The target is a PilZ domain-containing protein from Nitrospirota, and the binder is a nanobody, a single-domain antibody fragment.

Target sequence, numbered sequentially from its first residue: MHFTIRPFRRIPLCCPVAYQVEQFEGFGMVWNVTPMGWRFSGDLPLRVGEVCSLTVTLPTHQEIYVAAAIVRWVRAEEYGVETLVIDAESREDLDQFLSEWTAEAPGADG

Starting nanobody sequence, also numbered sequentially: EVQLVESGGGLVQAGGSLRLSCVASGIISDDSVLAWYRQPPGNERDWVATIDDESSSYADSVKGRFTVSRDNAKNTLYLQMNSLEPEDTATYYCWDFDNDIWGQGTLVTVSS

Co-folded model of the target and the binder:
Amino acid sequence: MHFTIRPFRRIPLCCPVAYQVEQFEGFGMVWNVTPMGWRFSGDLPLRVGEVCSLTVTLPTHQEIYVAAAIVRWVRAEEYGVETLVIDAESREDLDQFLSEWTAEAPGADG
Amino acid sequence: EVQLVESGGGLVQAGGSLRLSCVASGIISDDSVLAWYRQPPGNERDWVATIDDESSSYADSVKGRFTVSRDNAKNTLYLQMNSLEPEDTATYYCWDFDNDIWGQGTLVTVSS
């Protein structure tokens, strides 16, 4: 069977997230991340326009703290959020994580 | 490789309508979430609308006037814009949420 090369720079993830709206906390799993946002599922219901914070444990065991993310879409228990505020350490760690994944993909060319 | 190409922009008078299209030239998964953003002249890019296979969501400024839809068989995202106002003047971009891929934009100018 010939393998298929994906045309996207999507990061397939399955890593834990804790998230909060006001005094309520939810737990779930991150399924995708990009420089602009996060796709995750969780047990605390969210609505479009709500602002939450996230703490994500990456596969590298780094914790990423997003101080404010706004809900842009809801699909049953899945949520897509756009990052609004992220501390400098978390931004650096996330960018490095994403860069290493991206560098591996282009490096196949040579 | 997925590329997004917007079209349908142009000059329209206030109160008028336009329909924008965004055609994907590659494979987009069925669970893709697609969105429209706009960048008014001299301003930052603002969220307009998001659509998945179940529902759509809108910025308050466009609710009731704009409708997002998609035709998965044609890999095309649409934005129907009615009751256009001068503040709707912007370059409109489509965006693939999960892949962080943007189109190059289509200019909409609403004259008073």
């Amino acid at each position: 069977m010939h393998f298929t090369i994906r045309p996207f720079r999507r990061i397939p993830l399955c890593c834990p997230v804790a998230y909060q709206v006001e005094q309520f906390e939810g737990f779930g799993m991150v399924w995708n991340v990009t420089p602009m946002g996060w796709r995750f599922s969780g047990d605390l219901p969210l609505r479009v326009g709500e602002v939450c914070s996230l703490t994500v444990t990456l596969p590298t065991h780094q914790e990423i703290y997003v101080a404010a993310a706004i809900v842009r879409w809801v699909r049953a228990e899945e949520y897509g959020v756009e990052t609004l505020v992220i501390d400098a350490e978390s931004r650096e760690d996330l960018d490095q994580f994403l860069s290493e994944w991206t560098a591996e993909a282009p490096g196949a060319d040579g | 490789e997925v590329q997004l190409v917007e079209s349908g922009g142009g000059l329209v008078q206030a109160g008028g309508s336009l329909r924008l299209s965004c055609v994907a030239s590659g494979i987009i998964s069925d669970d893709s979430v697609l969105a429209w953003y706009r960048q008014p002249p001299g301003n930052e890019r603002d969220w307009v609308a998001t659509i998945d296979d179940e529902s759509s969501s809108y910025a308050d400024s466009v609710k009731g006037r704009f409708t997002v839809s998609r035709d998965n068989a044609k890999n095309t995202l649409y934005l129907q814009m009615n009751s256009l106002e001068p503040e709707d003047t912007a370059t409109y971009y489509c965006w693939d949420f999960d892949n962080d891929i943007w189109g190059q934009g289509t200019l909409v100018t609403v004259s008073s």

Every structure and every outcome described here is a computed prediction; nothing has been measured.

The first round concerns position 57, in the nanobody's second complementarity-determining loop, CDR2. The residue there is Ser57, a small polar side chain that rests against Val48 in a loop of the target. The substitution is Ser57Phe, which replaces a hydroxyl group with a large aromatic ring. It is predicted to be helpful, and the design carrying it becomes the baseline. Phe57 still meets the target's Val48 but now also covers Trp73 and Val74, two neighbors on a strand. Nearby, the side chain of the binder's Thr50 gains a hydrogen bond to the backbone of the target's Arg72. The likely reason is greater nonpolar contact: an aromatic ring can bury itself against a valine and a tryptophan where serine offers little surface.

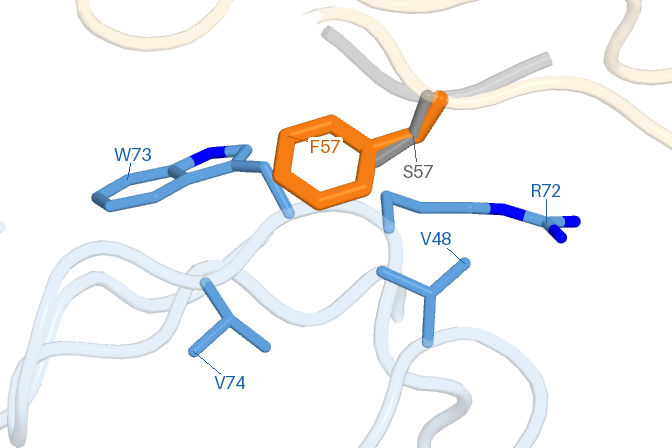
Close-up of Ser57Phe, with the old side chain in gray, the new one in orange and the target's Val48, Arg72, Trp73 and Val74 in blue. In every panel, a dashed line is a polar contact in that particular model; only those that persist from model to model count as bonds in the text.

The next round moves to CDR3 and the substitution Asp98Thr. In the baseline, Asp98 sits among polar and charged target residues. It forms a salt bridge with Arg39, lies against Arg10, and hydrogen-bonds to Asn32 through both its backbone and its side chain. Threonine is of similar size and can still hydrogen-bond, but it carries no charge. The variant ranks far worse, and the baseline stands. The modelling no longer settles on a trustworthy arrangement of the two proteins, so no new contacts can be read. The loss probably reflects the missing negative charge, which had faced two target arginines.

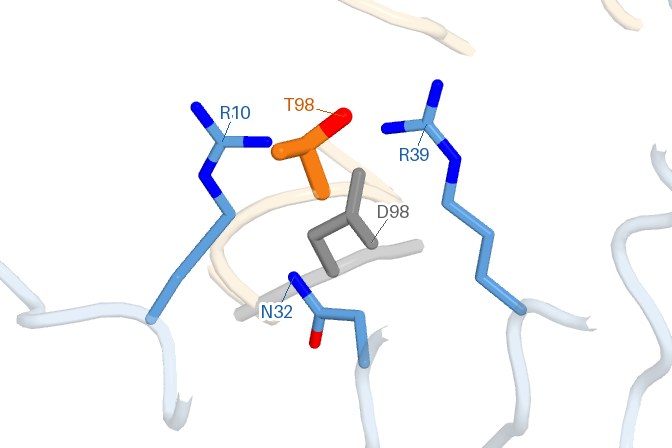
Close-up of Asp98Thr beside the target's Arg10, Asn32 and Arg39.

Two positions along the same loop is Asp100, which touches the target's Thr34. The substitution is Asp100Arg, exchanging a short, negatively charged side chain for a long, positively charged one. In silico it underperforms the baseline by a large margin and is not kept. Once again the predicted complex loses its definition, leaving no reliable contacts for Arg100. A plausible cause is charge: this part of the target already presents Arg10 and Arg39, and another positive group close by would tend to be repelled.

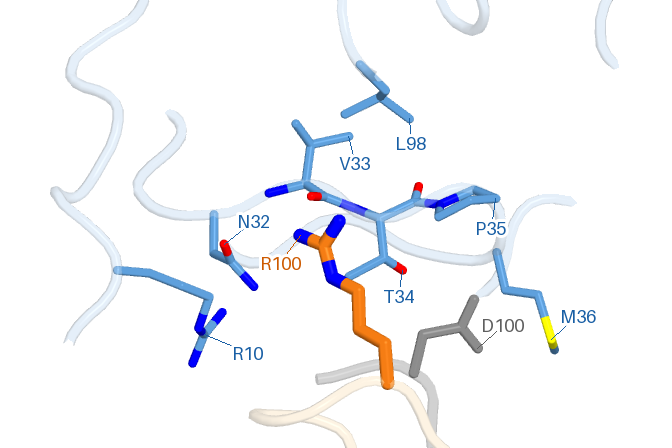
Close-up of Asp100Arg, with the variant laid onto the earlier design's pose, near the target's Arg10, Asn32, Thr34, Pro35 and Met36.

Position 95 lies near the beginning of CDR3. Its residue, Trp95, is a bulky aromatic resting on the target's Met36, which belongs to a loop. The substitution Trp95Gln puts a slimmer, uncharged polar side chain in its place. The variant ranks better than the baseline and replaces it. Gln95 keeps the contact with Met36, while the hydrogen bond from Thr50 to the backbone of Arg72 disappears. The contacts alone therefore do not explain the gain. One possibility is that a full indole is simply larger than this spot requires.

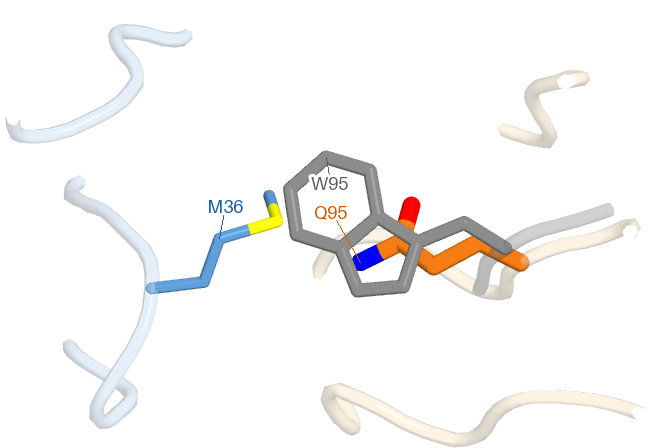
Close-up of Trp95Gln against the target's Met36.

Attention returns to CDR2 with Thr50Gln. Thr50 is a compact residue whose side chain lies against the target's Trp73. Glutamine is also polar and uncharged, but longer. This substitution is predicted to be strongly harmful, so the baseline is unchanged. No dependable placement of the nanobody on the target emerges, and the fate of the Trp73 contact cannot be judged. Since polarity is broadly preserved, the added length is the likelier problem, perhaps because there is little spare room beside the tryptophan.

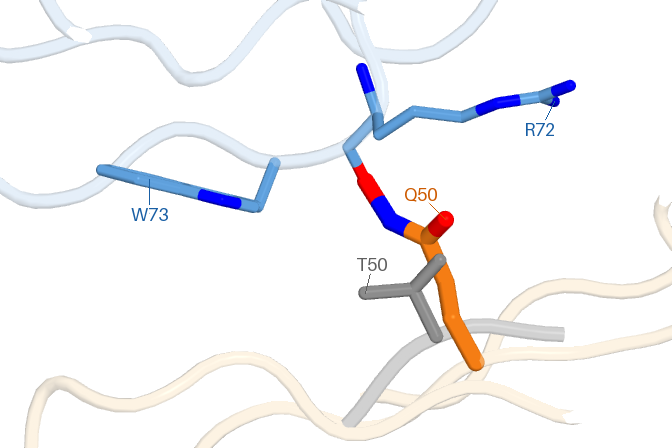
Close-up of Thr50Gln with the target's Arg72 and Trp73.

Also in CDR2, Asp52 makes only slight contact with the target's Val74 and Arg75. The substitution Asp52Gly removes the side chain altogether, and with it a negative charge. The variant ranks far lower than the baseline and is dropped. Gly52 grazes Trp73, but the whole binder shifts on the target. In CDR3, Phe97 loses its contact with Trp73, and Asp98 loses its side-chain hydrogen bond to Asn32. Because Asp52 itself touched so little, the harm may be indirect: glycine is unusually flexible, and a looser CDR2 could disturb how the other loops settle.

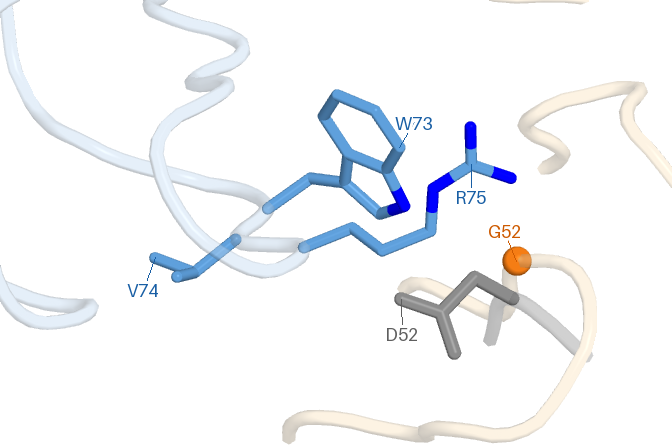
Close-up of Asp52Gly near the target's Trp73, Val74 and Arg75.

The following round tests Phe97Tyr. Phe97, in the middle of CDR3, is surrounded by the target's Trp38, Trp73, Gly80 and Val81, all on strands. Tyrosine keeps the aromatic ring and adds a single hydroxyl group. The result ranks far worse, and the baseline remains as it was. The model offers no well-defined bound state for the variant. The most likely culprit is the hydroxyl, the only chemical difference: in largely nonpolar surroundings it needs both space and a polar partner, and it may find neither.

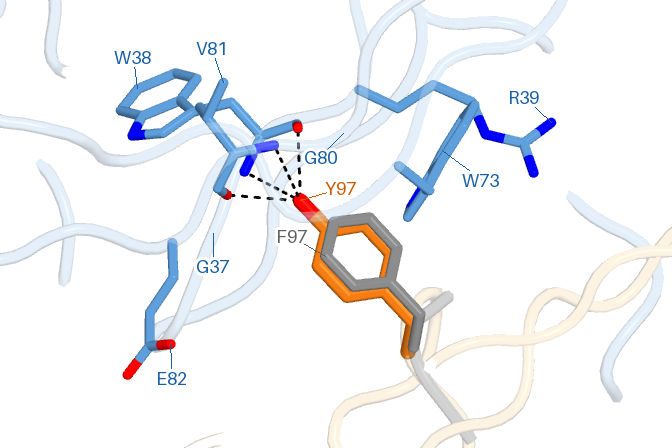
Close-up of Phe97Tyr among the target's Trp38, Trp73, Gly80, Val81 and nearby residues.

Asp98 comes up again, this time as Asp98Pro. In the baseline it still bridges to the target's Arg39 and hydrogen-bonds to Asn32 through both backbone and side chain. Proline is nonpolar, uncharged and conformationally rigid. The substitution is predicted to be highly damaging, and the baseline carries on without it. As with threonine here, the predicted complex becomes too uncertain to interpret. The two failures share one feature, the loss of the carboxylate opposite Arg39, though proline's rigidity could add to the trouble.

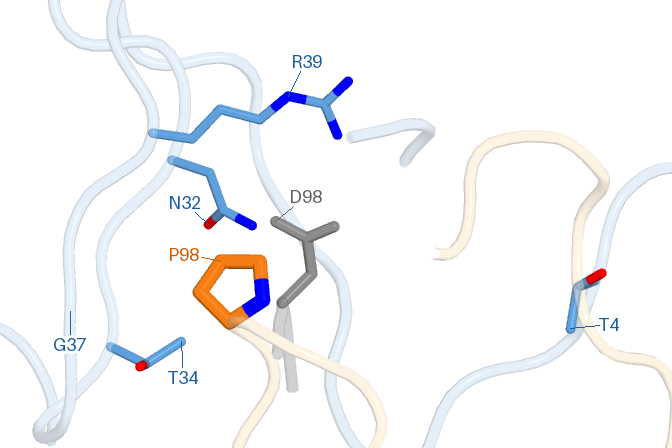
Close-up of Asp98Pro near the target's Asn32, Thr34, Gly37 and Arg39.

At position 95 the baseline now has Gln95, resting on the target's Met36. The substitution Gln95Phe brings an aromatic residue back to this place, smaller than the original tryptophan. In silico it underperforms by a wide margin, and Gln95 stays. Phe95 does touch Met36, just as glutamine and tryptophan do, but the neighboring Phe97 gives up its contact with Trp38. Contact with Met36 is thus a poor guide to rank. A bulky ring at 95 may crowd the loop and pull Phe97 away from its preferred surroundings.

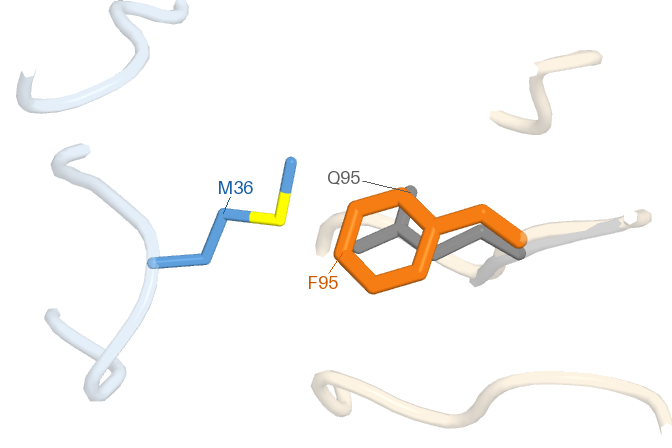
Close-up of Gln95Phe against the target's Met36.

Phe57, introduced in the first round, spans the target's Val48, Trp73 and Val74. The substitution Phe57Val keeps a nonpolar side chain but makes it much smaller. The variant ranks worse than the baseline, which is retained. Val57 reaches only Val48, and the contacts with Trp73 and Val74 vanish. The backbone of the binder's Asp30 gains a hydrogen bond to the target's Arg75, evidently not enough to compensate. The simplest reading is that valine is too small to cover all three target residues.

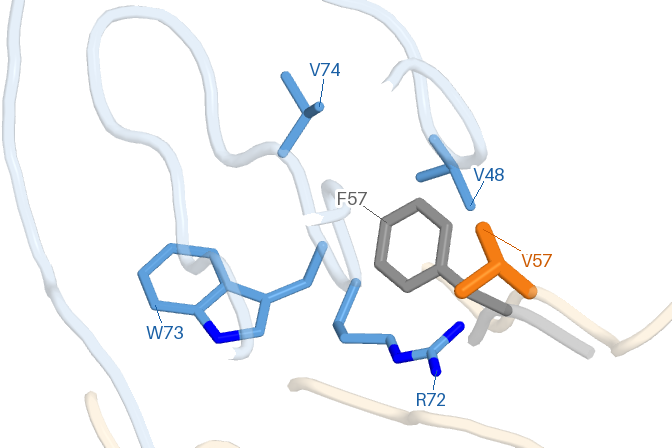
Close-up of Phe57Val with the target's Val48, Arg72, Trp73 and Val74.

The next substitution is Asp100Trp. In the baseline, Asp100 lies against the target's Thr34 and Met36, and tryptophan offers a far larger, uncharged aromatic surface. The change is predicted to be harmless, with a rank about equal to the baseline's, so it is not carried forward. Trp100 keeps both contacts and adds Gly37 and Glu82, while Phe97 also reaches Gly37. However, the pose shifts, and the framework residue Trp102 leaves Met36. The gains and losses may roughly cancel. Compared with the arginine variant, this result suggests that bulk is tolerable at position 100 when it brings no positive charge.

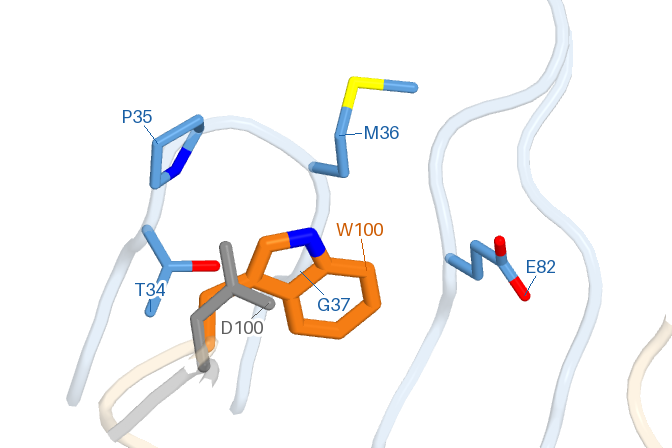
Close-up of Asp100Trp with the target's Thr34, Pro35, Met36, Gly37 and Glu82.

Phe97 is examined a second time, through Phe97Gly. The baseline ring still touches the target's Trp38, Trp73, Gly80 and Val81, and glycine takes away the entire side chain. The variant ranks far lower and is set aside. The calculation yields no convincing bound arrangement. Removing the ring removes everything that filled this nonpolar site, which probably accounts for the collapse. Together with the tyrosine result, it points to a site that needs an aromatic ring but does not accept an added hydroxyl.

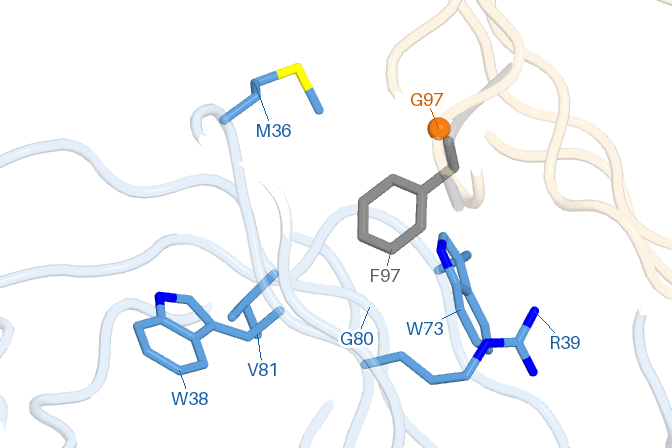
Close-up of Phe97Gly, with the variant laid onto the earlier design's pose, near the target's Met36, Trp38, Trp73, Gly80 and Val81.

In CDR1, Val33 is a modest nonpolar residue set against the target's Trp73. The substitution Val33Trp keeps the nonpolar character but greatly increases the size. It is predicted to be very harmful, and valine remains in the baseline. The two proteins are no longer docked with any certainty in the model. The side chain is probably too large for its place, since Trp73 is already shared with Thr50, Phe57 and Phe97.

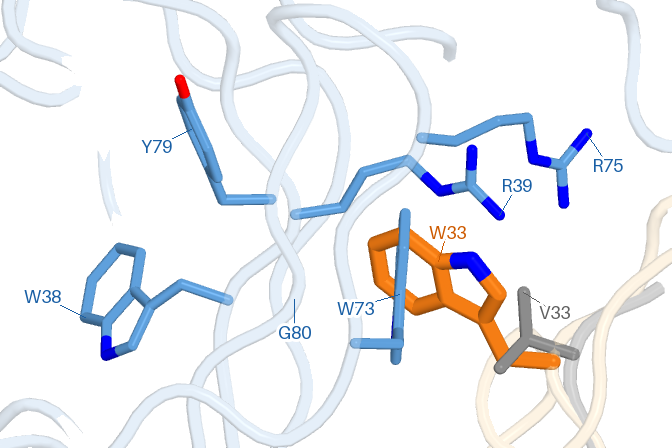
Close-up of Val33Trp, with the variant laid onto the earlier design's pose, near the target's Trp38, Arg39, Trp73, Arg75 and Gly80.

Back in CDR2, the substitution Phe57Gln replaces the ring that touches Val48, Trp73 and Val74 with a polar amide side chain of moderate length. The variant ranks far worse, leaving the baseline in place. Gln57 holds on to Val48 but loses both Trp73 and Val74. A polar group is likely a poor match for this nonpolar strip of the target.

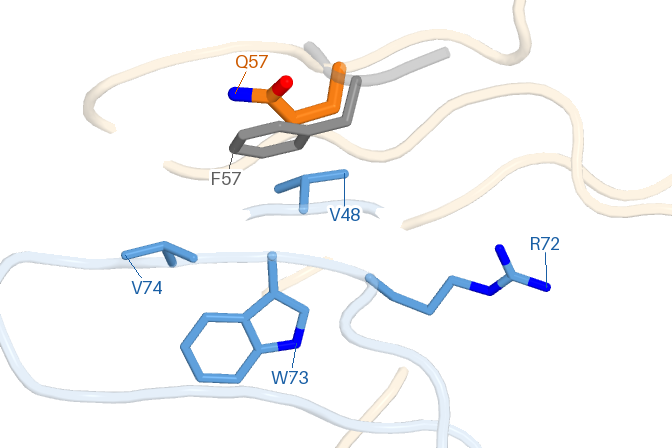
Close-up of Phe57Gln with the target's Val48, Arg72, Trp73 and Val74.

The third test at position 98 is Asp98Asn, the closest in shape to the original. Aspartate forms the salt bridge with the target's Arg39 and the paired hydrogen bonds to Asn32; asparagine is nearly the same size but neutral. The variant ranks worse, though not as drastically as threonine or proline, and the baseline stays. Asn98 keeps its backbone hydrogen bond to Asn32 and makes a hydrogen bond to Arg39 in place of the salt bridge. Elsewhere, Asp31 forms its own salt bridge with Arg39, and the backbone of Asp30 hydrogen-bonds to Arg75. The pattern suggests that the shape can be largely preserved, yet the charge still matters.

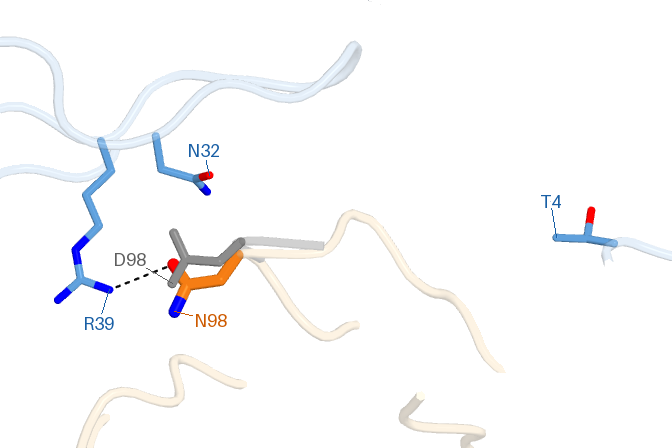
Close-up of Asp98Asn near the target's Thr4, Asn32 and Arg39.

Position 57 is revisited with Phe57Leu. Leucine is nonpolar and larger than valine, but it lacks the flat aromatic ring that rests on Val48, Trp73 and Val74. The variant ranks far below the baseline and is discarded. The model finds no arrangement that it can support with confidence. Nonpolar character alone is therefore not sufficient here, and the aromatic ring seems to be what suits the surface around Trp73.

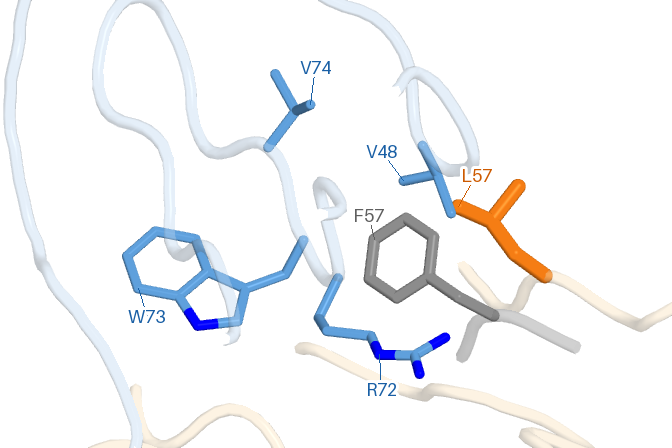
Close-up of Phe57Leu with the target's Val48, Arg72, Trp73 and Val74.

The round that follows concerns Asp52, whose contact with the target's Val74 and Arg75 is slight. The substitution Asp52Asn keeps the size and exchanges the charged carboxylate for a neutral amide. It outperforms the baseline in silico and takes its place. The side chain of Asn52 forms a hydrogen bond to the backbone of Val74, and the binder's Asp53 and Glu54 now both lie against Arg75. The new hydrogen bond is the likeliest source of the gain. Losing a negative charge near Arg75 seems affordable, since two acidic neighbors remain.

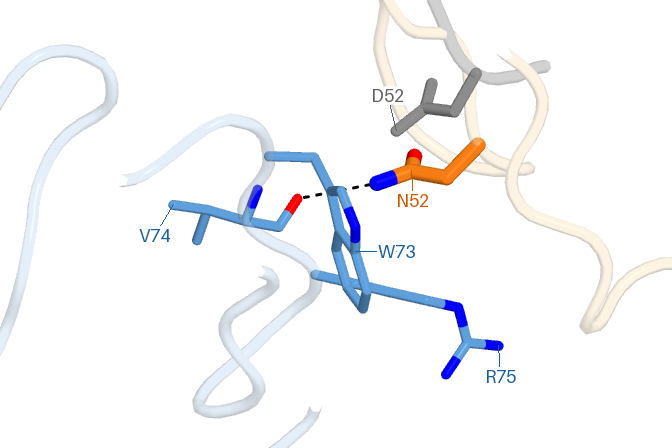
Close-up of Asp52Asn near the target's Trp73, Val74 and Arg75.

With no further rounds to consider, the best design is this one, which combines Ser57Phe/Trp95Gln/Asp52Asn and is predicted to rank far better than the starting nanobody: EVQLVESGGGLVQAGGSLRLSCVASGIISDDSVLAWYRQPPGNERDWVATINDESSFYADSVKGRFTVSRDNAKNTLYLQMNSLEPEDTATYYCQDFDNDIWGQGTLVTVSS

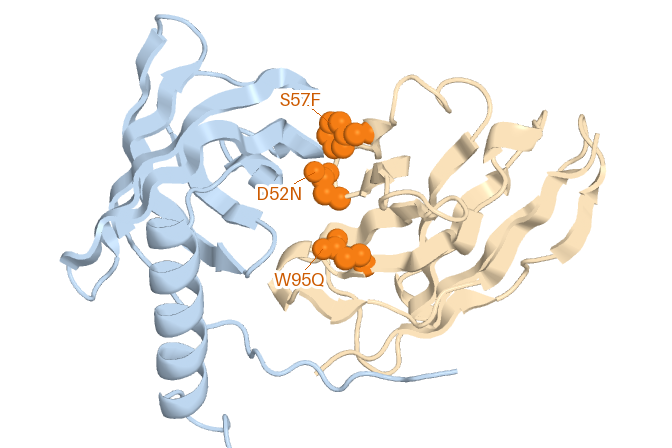
The whole complex, with the target in pale blue, the nanobody in pale orange and the side chains that differ from the start shown as orange spheres.

What this target wants from a binder, as far as the predictions can say, is a nonpolar center flanked by negative charge. The center is the target's Trp73 with its neighbors. There the predictions favor phenylalanine at position 97, where neither an added hydroxyl nor an empty space is tolerated, and phenylalanine at 57, where serine, valine, leucine and glutamine all rank lower. Val33 and Thr50 also meet Trp73, and the one larger replacement tried at each is strongly disfavored, so compact side chains look safer.

Around this center lie the target's arginines. Aspartate at 98 serves Arg39 and Asn32 together, and every neutral replacement ranks lower, asparagine least severely. Asp31, Asp53 and Glu54 also pair with or lie against arginines in the modelled complex, but they are never varied, so their importance is only inferred. At 52, an asparagine that can reach the backbone of Val74 is favored over aspartate, and glycine is best avoided. At 100, aspartate and tryptophan rank about equally, while arginine is strongly disfavored. At 95, glutamine ranks above both aromatics tried, for reasons the contacts leave uncertain. In short, the predictions favor aromatic rings at 57 and 97, acidic groups facing the arginines, and restraint in size where Trp73 is already crowded.